Target, a bacterial HicA family toxin of a type II toxin-antitoxin system: MPLKPLHFREVIRKLEAAGFEEISQKGSHVKFGKSTDEGTLTAIVPRYREITIGTLGSILRQAGISVEEFNAL

Starting antibody Fv: VH: QVQLVQSGAEVKKPGASVKVSCKAFGYTFTTKLIHWVRQAPGQGLEWVGWINPKNGETNYAQKFQGRVTMTRDTSISTAYMELSRLRSDDTAVYYCARAFSFDTKEEIWGQGTMVTVSS VL: DIQMTQSPSSVSASVGDRVTIACRASESVEEFLNWYQQRPGKAPQLLIYAADDLASGVPSRFSGSGSGTDFTLTINSLQPEDFATYYCQQFHKLPRTFGGGTKLEIK

Predicted starting complex, target first:
Amino acid sequence: MPLKPLHFREVIRKLEAAGFEEISQKGSHVKFGKSTDEGTLTAIVPRYREITIGTLGSILRQAGISVEEFNAL
Amino acid sequence: QVQLVQSGAEVKKPGASVKVSCKAFGYTFTTKLIHWVRQAPGQGLEWVGWINPKNGETNYAQKFQGRVTMTRDTSISTAYMELSRLRSDDTAVYYCARAFSFDTKEEIWGQGTMVTVSS
Amino acid sequence: DIQMTQSPSSVSASVGDRVTIACRASESVEEFLNWYQQRPGKAPQLLIYAADDLASGVPSRFSGSGSGTDFTLTINSLQPEDFATYYCQQFHKLPRTFGGGTKLEIK
């Protein structure tokens, strides 16, 4: 299944469902992290009503989450 | 109004098991990790592990691996920590804590559950 | 596991003093370091998250600084209610680990 644009709250919900926690906020951007045995994976989510497919792709790469995994969340 | 309410104190003998509950109020239970931390009398804090209430995923500190099981029941917004083969050095207050929320800038802790292991 | 070393283990100070507590990690934890305050008989309370951000309701006399391996909690103008034990905690790598604590006694 391909990615679709999403509201930032839905992106946040999916990251939290994947075990990410809020770390910090700078302006309209929220940084999320998930601690692992090897360090913290991080992802930055802008608080936009619509997160474009391009931005979403970047978030998933940062978080180490596949499109398939993300769509299932 | 967000709070975590834990089950009451327990007294156990060595070799027994204990199951501590942690009921969440005032937020959507499945959205935040629940961490478990313990503190032996007069001692510092020790992380036991976490559970993701959404999917039941867990991670335990190595020293508890094989003796701890964390579960949850989403229908009653409750997380559980069970510790088996208890030893006297498991005597501690056990806390559950909800992960930090930037909206409120709060990390929410339960009141603690004293587990005493004595022969 | 990442070892967290706090110093001093205890300190006695007067109301109005400036107190500094140090926390050193055995390897870099980046900014992923929390500070907790624990009053006797109570659950720990988050004081500072991610090295330098104050949690809700925490007075501005508290501040945190540092990154990597060296972190500092500072209390300016110590108040009687600041009597407590303070813990640092890294959350960079699992398992999360705490420092041994610093007991602050008010003269």

The site runs from a target helix carrying R13, E16 and A17, along the strand from E21 to Q25, to the strands and loop between V30 and T42. VH mainly covers the helix and first strand, while VL lies against target I23 and the region from S35 to T42.

Binder residues are marked VH or VL and numbered sequentially along each chain. All structures and binding effects here, however reasonable they look, are computed rather than measured. Each candidate is made from the parent sequence, meaning the best design so far.

## Candidate 1: VH L33H

VH L33 rests against target G19 and E21. The predicted effect of histidine on binding, judged against the parent sequence, is neutral, so leucine stays. Histidine keeps the packing and hydrogen-bonds to target E21 and the E16 backbone. Elsewhere, VH N55 gains a hydrogen bond and VH E57 loses its salt bridge, with no evident net benefit.

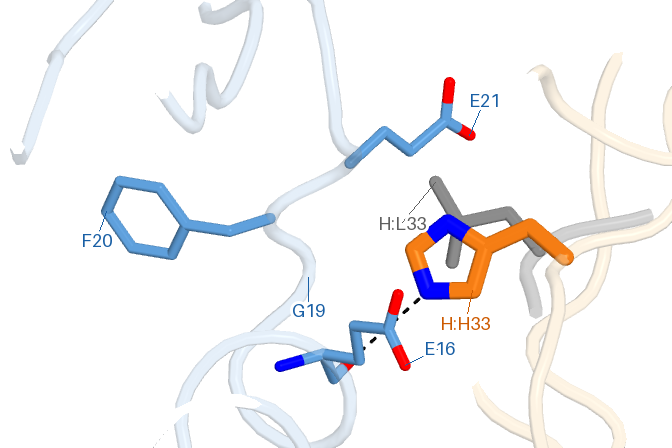
VH L33H near target E16, G19 and E21, with the old side chain gray, the new one orange and target residues blue. Only one of the repeated predictions is pictured each time, with dashes for its possible hydrogen bonds; the text goes by what most predictions agree on, which may be fewer bonds.

## Candidate 2: VH F102Y and VL K93Y

VH F102 contacts target E22, S24 and Q25, and VL K93 lies along target D37, E38 and G39. In this binder, the two tyrosines do not appreciably alter predicted binding, and neither is kept. Contacts with target S24 and D37 disappear, as does a backbone hydrogen bond to E22, while VH W50 meets target K34. The rings probably preserve enough packing to substitute.

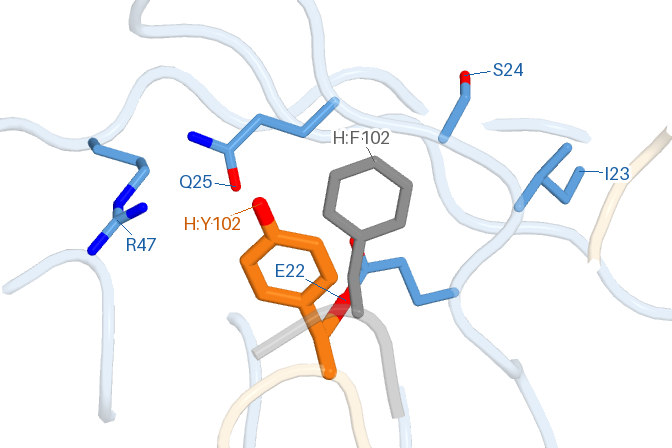
VH F102Y beside target E22, S24 and Q25.

## Candidate 3: VH L33K and VL L94S

The binder is altered at VH L33, which touches target G19 and E21, and VL L94, which touches target S35 and T36. Its modelled grip is thereby loosened, and the pair is dropped. Lysine adds a salt bridge to target E21. Serine keeps the backbone hydrogen bond to target T36 but loses leucine's packing, a plausible cost that this pair alone cannot isolate.

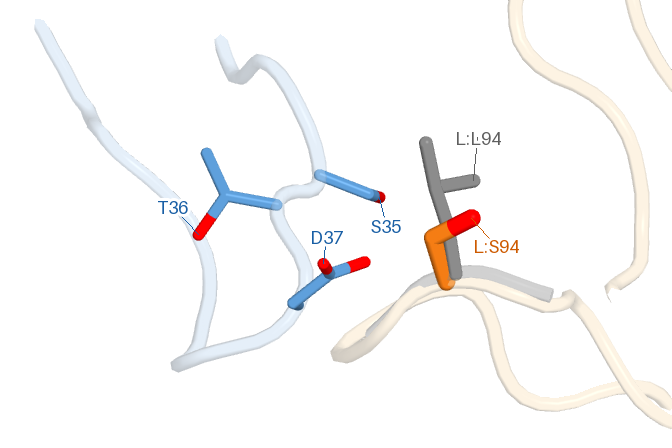
VL L94S beside target S35, T36 and D37.

## Candidate 4: VH S101R

VH S101 only grazes target E22. The computed effect of arginine on binding is neutral, and the parent sequence stands. Despite its complementary charge, arginine also just brushes that glutamate and forms no salt bridge.

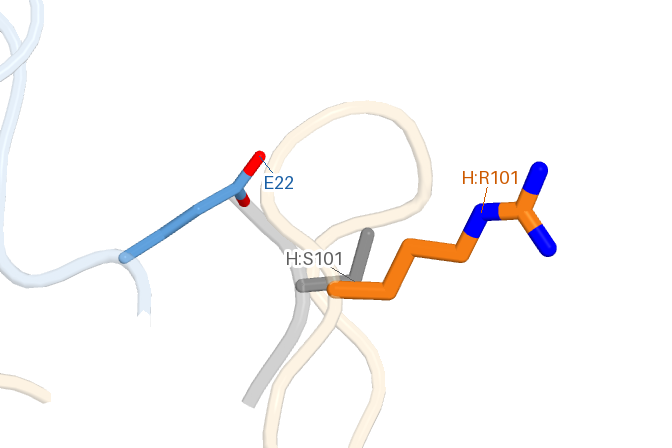
VH S101R near target E22.

## Candidate 5: VH K54Y

VH K54, in CDR-H2, sits against target A17 and close to the positive R13. In this binder, tyrosine greatly boosts predicted binding and enters the parent sequence. It keeps the contact with target A17 and adds no others, so relief of charge repulsion is the likely reason.

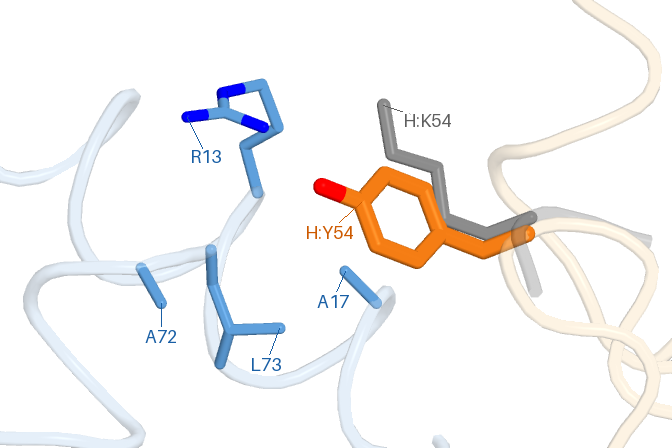
VH K54Y among target R13, A17, A72 and L73.

## Candidate 6: VH K32Y

Tyrosine replaces VH K32, which forms salt bridges with target E16 and E22. The predicted grip is thereby loosened sharply, so lysine stays. Tyrosine finds no lasting contact, and VL loses some packing against target I23, D37 and T42. The lysine appears to anchor the Fv at this acidic patch in a way a neutral ring cannot.

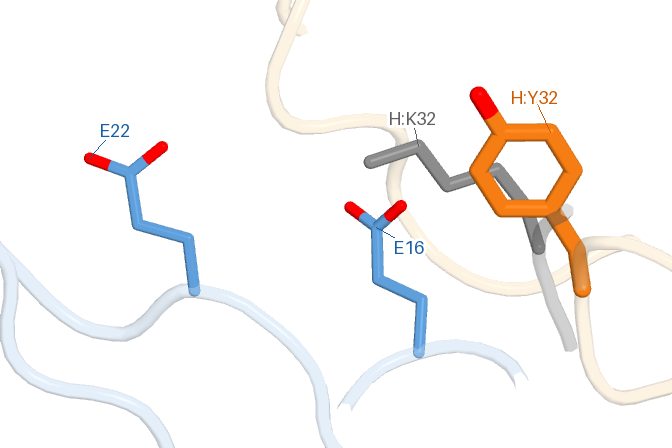
VH K32Y near target E16 and E22.

## Candidate 7: VL K93H

VL K93 lines the target loop from D37 to G39. Judged against the parent sequence, the predicted effect of histidine is neutral, and it is not adopted. It lies against target E38 and G39 and hydrogen-bonds to the D37 and G39 backbones. This acidic loop does not seem to require a fully charged partner.

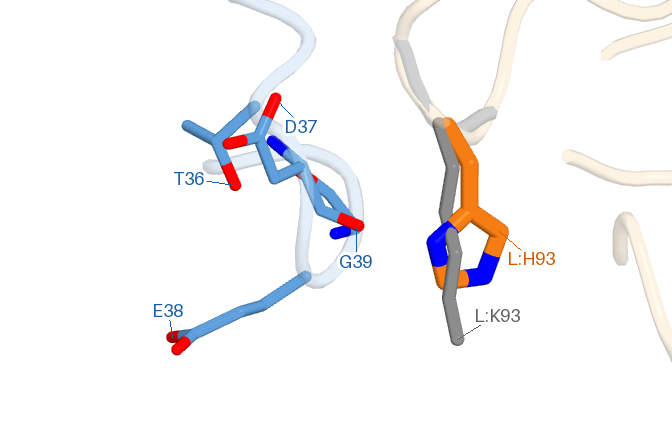
VL K93H along target T36 to G39.

## Candidate 8: VH F102Y and VH D103Q

VH F102 covers target E22, S24 and Q25, while VH D103 skims E22 in the current model. Together, the replacements leave computed binding about the same and are set aside. Tyrosine adds a hydrogen bond to the target Q25 backbone, and the glutamine backbone adds one to target E22. These may merely repay the cost of taking polar groups out of water.

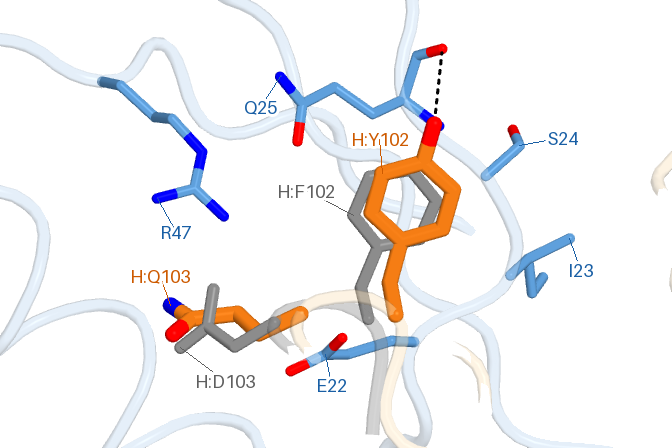
VH F102Y and VH D103Q with target E22 to Q25 and R47.

## Candidate 9: VH T31R

Arginine replaces VH T31, a CDR-H1 residue that scarcely reaches target E16. The binder's modelled grip is thereby tightened, and the replacement is carried forward. Arginine lies along target R13 and forms a salt bridge with E16. Its length probably lets it deliver a charge to the glutamate while packing against the helix.

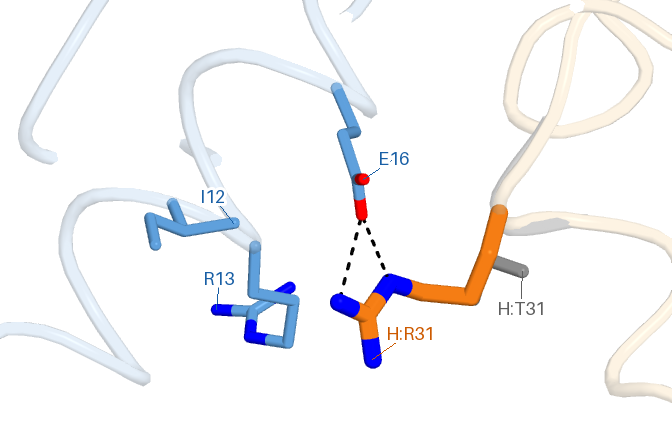
VH T31R beside target I12, R13 and E16.

## Candidate 10: VH R31D and VH F100Q

VH R31 engages target R13 and E16, and VH F100 lightly touches target E22. The pair's predicted effect on binding is a reduction, so the parent sequence stands. Aspartate bridges to target R13 instead of E16, and glutamine makes only glancing contacts. Several polar contacts appear, but packing is lost at target A17, E21 and K34. That rearrangement may be the cost, and either replacement could cause it.

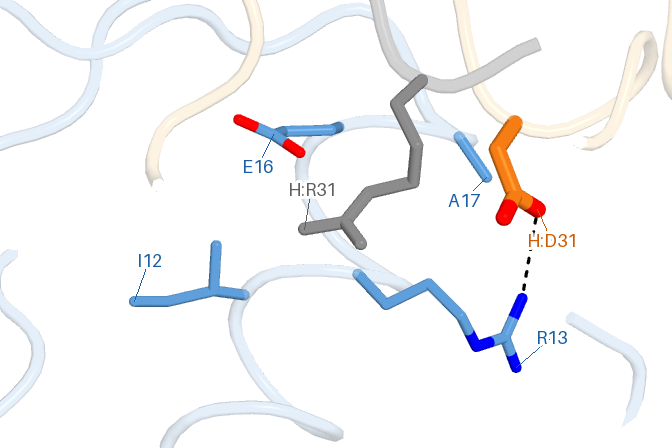
VH R31D beside target R13, E16 and A17.

## Candidate 11: VL K93S

VL K93 spans target D37, E38 and G39. In this binder, serine reduces predicted binding and is discarded. It hardly reaches the loop, and neighboring VL H92 loses packing with target G39 and a hydrogen bond to T40. Since histidine and tyrosine are tolerated, lost bulk is a likelier explanation than lost charge.

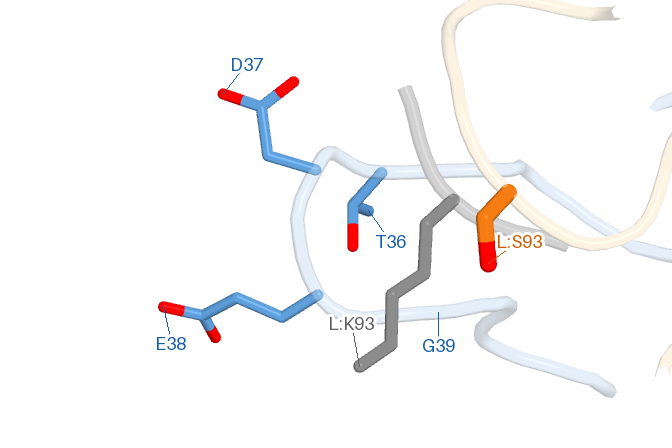
VL K93S along target T36 to G39.

## Candidate 12: VH E57S

Serine replaces VH E57, the salt-bridge partner of target K34. The computed grip stays much as it was, and glutamate remains. Serine has no stable contact, VH W50 also leaves target K34, and VL R96 gains a hydrogen bond to target S35. The bridge seems to be dispensable.

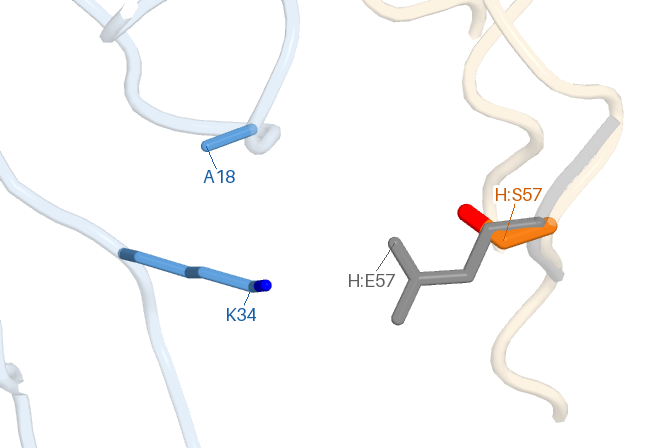
VH E57S near target A18 and K34.

## Candidate 13: VH F102V and VH K105E

In CDR-H3, VH F102 currently rests on target E22 and Q25, while VH K105 has no lasting target contact. The pair's predicted effect on binding is an improvement, and both join the parent sequence.

Valine keeps the backbone hydrogen bond to target E22 and extends the packing to S24 and V30. VH F100 now meets target I23, and VL Y49 meets target S24. The smaller side chain may let the loop settle closer. Glutamate makes no steady contact but could act through charge or loop shape, so the credit cannot be assigned.

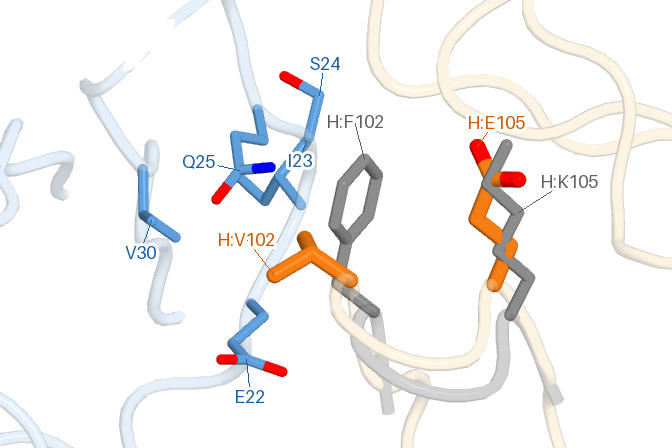
VH F102V and VH K105E with target E22 to Q25 and V30.

## Candidate 14: VH L33E and VL L94Y

VH L33 contacts target G19 and E21, and VL L94 contacts target S35 and T36. In this binder, the replacements reduce modelled binding, and neither is kept. Both preserve those contacts, but glutamate puts a negative charge beside target E21. Repulsion is a likely cause, although a cost from the larger tyrosine is not excluded.

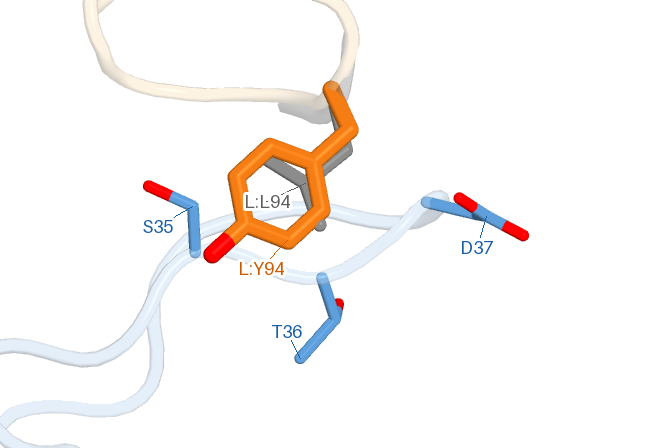
VL L94Y beside target S35, T36 and D37.

## Candidate 15: VH L33K

Lysine, this time alone, replaces VH L33 over target G19 and E21. The expected grip is essentially unchanged, and leucine stays. Lysine retains the packing, bridges to target E21 and hydrogen-bonds to the G19 backbone, perhaps just offsetting the cost of shielding its charge from water. This points toward VL L94S as the liability in candidate 3, though the parent sequence differs.

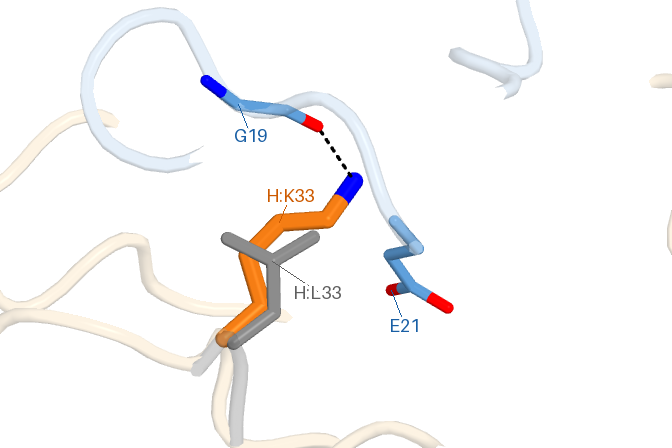
VH L33K beside target G19 and E21.

## Candidate 16: VL F91Y

VL F91 leans on target I23, and its backbone hydrogen-bonds to target S35. The computed effect of tyrosine on binding is neutral, so phenylalanine remains. Both contacts persist, suggesting that the extra hydroxyl adds little to the shared ring.

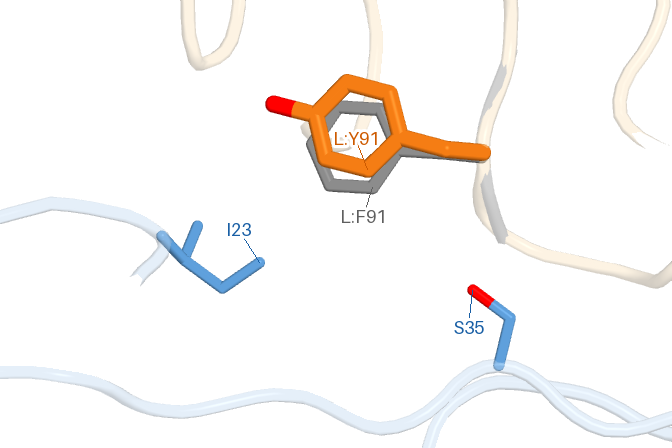
VL F91Y with target I23 and S35.

## Candidate 17: VL R96Q

VL R96 forms a salt bridge with target E21. In this binder, glutamine does not noticeably alter predicted binding and is not adopted. The bridge is lost with nothing in its place, and the contacts do not explain why this is tolerated.

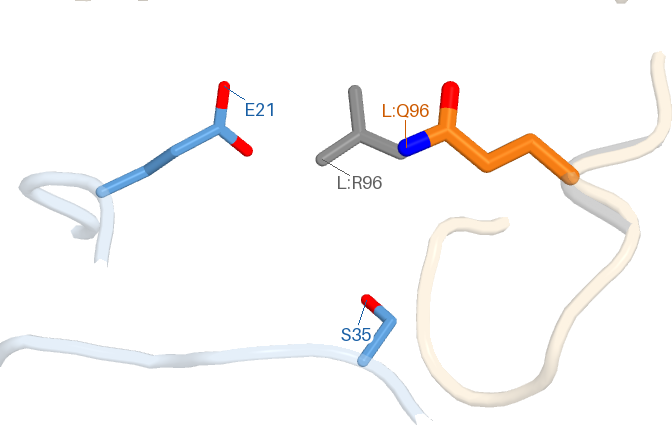
VL R96Q near target E21 and S35.

## Candidate 18: VH Y54H

Histidine replaces VH Y54, which lies against target A17. The modelled grip holds about as it was, and tyrosine stays. Histidine makes the same contact and is usually uncharged, supporting the inference that lysine's drawback here is its charge near target R13.

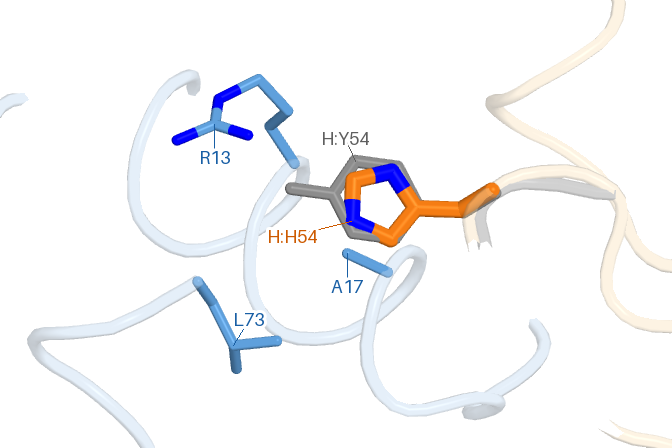
VH Y54H among target R13, A17 and L73.

## The best design and what the target favors

The best design overall: VH: QVQLVQSGAEVKKPGASVKVSCKAFGYTFTRKLIHWVRQAPGQGLEWVGWINPYNGETNYAQKFQGRVTMTRDTSISTAYMELSRLRSDDTAVYYCARAFSVDTEEEIWGQGTMVTVSS VL: DIQMTQSPSSVSASVGDRVTIACRASESVEEFLNWYQQRPGKAPQLLIYAADDLASGVPSRFSGSGSGTDFTLTINSLQPEDFATYYCQQFHKLPRTFGGGTKLEIK

It carries VH T31R, K54Y, F102V and K105E, with VL unchanged. It is predicted to bind far better than the start, and its interface is modelled with confidence.

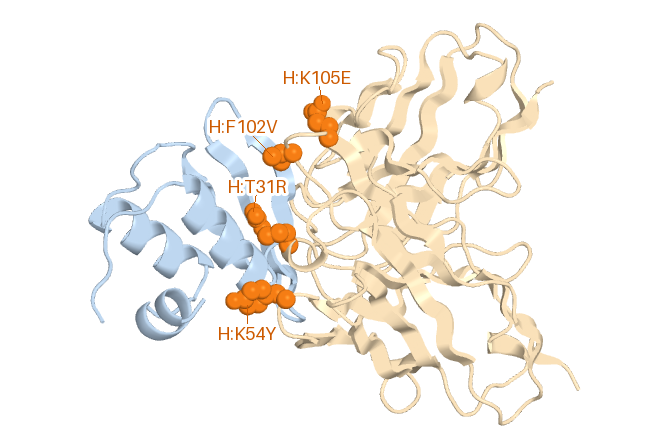
The final complex, with the target pale blue, the binder pale orange and side chains that differ from the start as orange spheres.

At the target helix, the predictions favor precisely placed charge: lysine at VH 32 to bridge target E16 and E22, arginine at VH 31 to reach E16, and an uncharged ring at VH 54 against target A17.

Along the first strand, they favor compact valine at VH 102, supported only in combination with glutamate at VH 105. VH 33 accepts leucine, histidine or lysine, and VL 91 accepts phenylalanine or tyrosine against target I23. From target S35 to T40, they favor enough bulk at VL 93, and probably VL 94, to maintain packing alongside the hydrogen bonds of VL H92. The salt bridges from VH E57 and VL R96 each appear optional, and extra hydrogen bonds alone bring no clear predicted gain.

The predictions argue against a positive charge at VH 54, loss of the VH 32 lysine and a very small residue at VL 93. On the weaker evidence of paired replacements, they also disfavor acidic residues at VH 31 and VH 33 and serine at VL 94.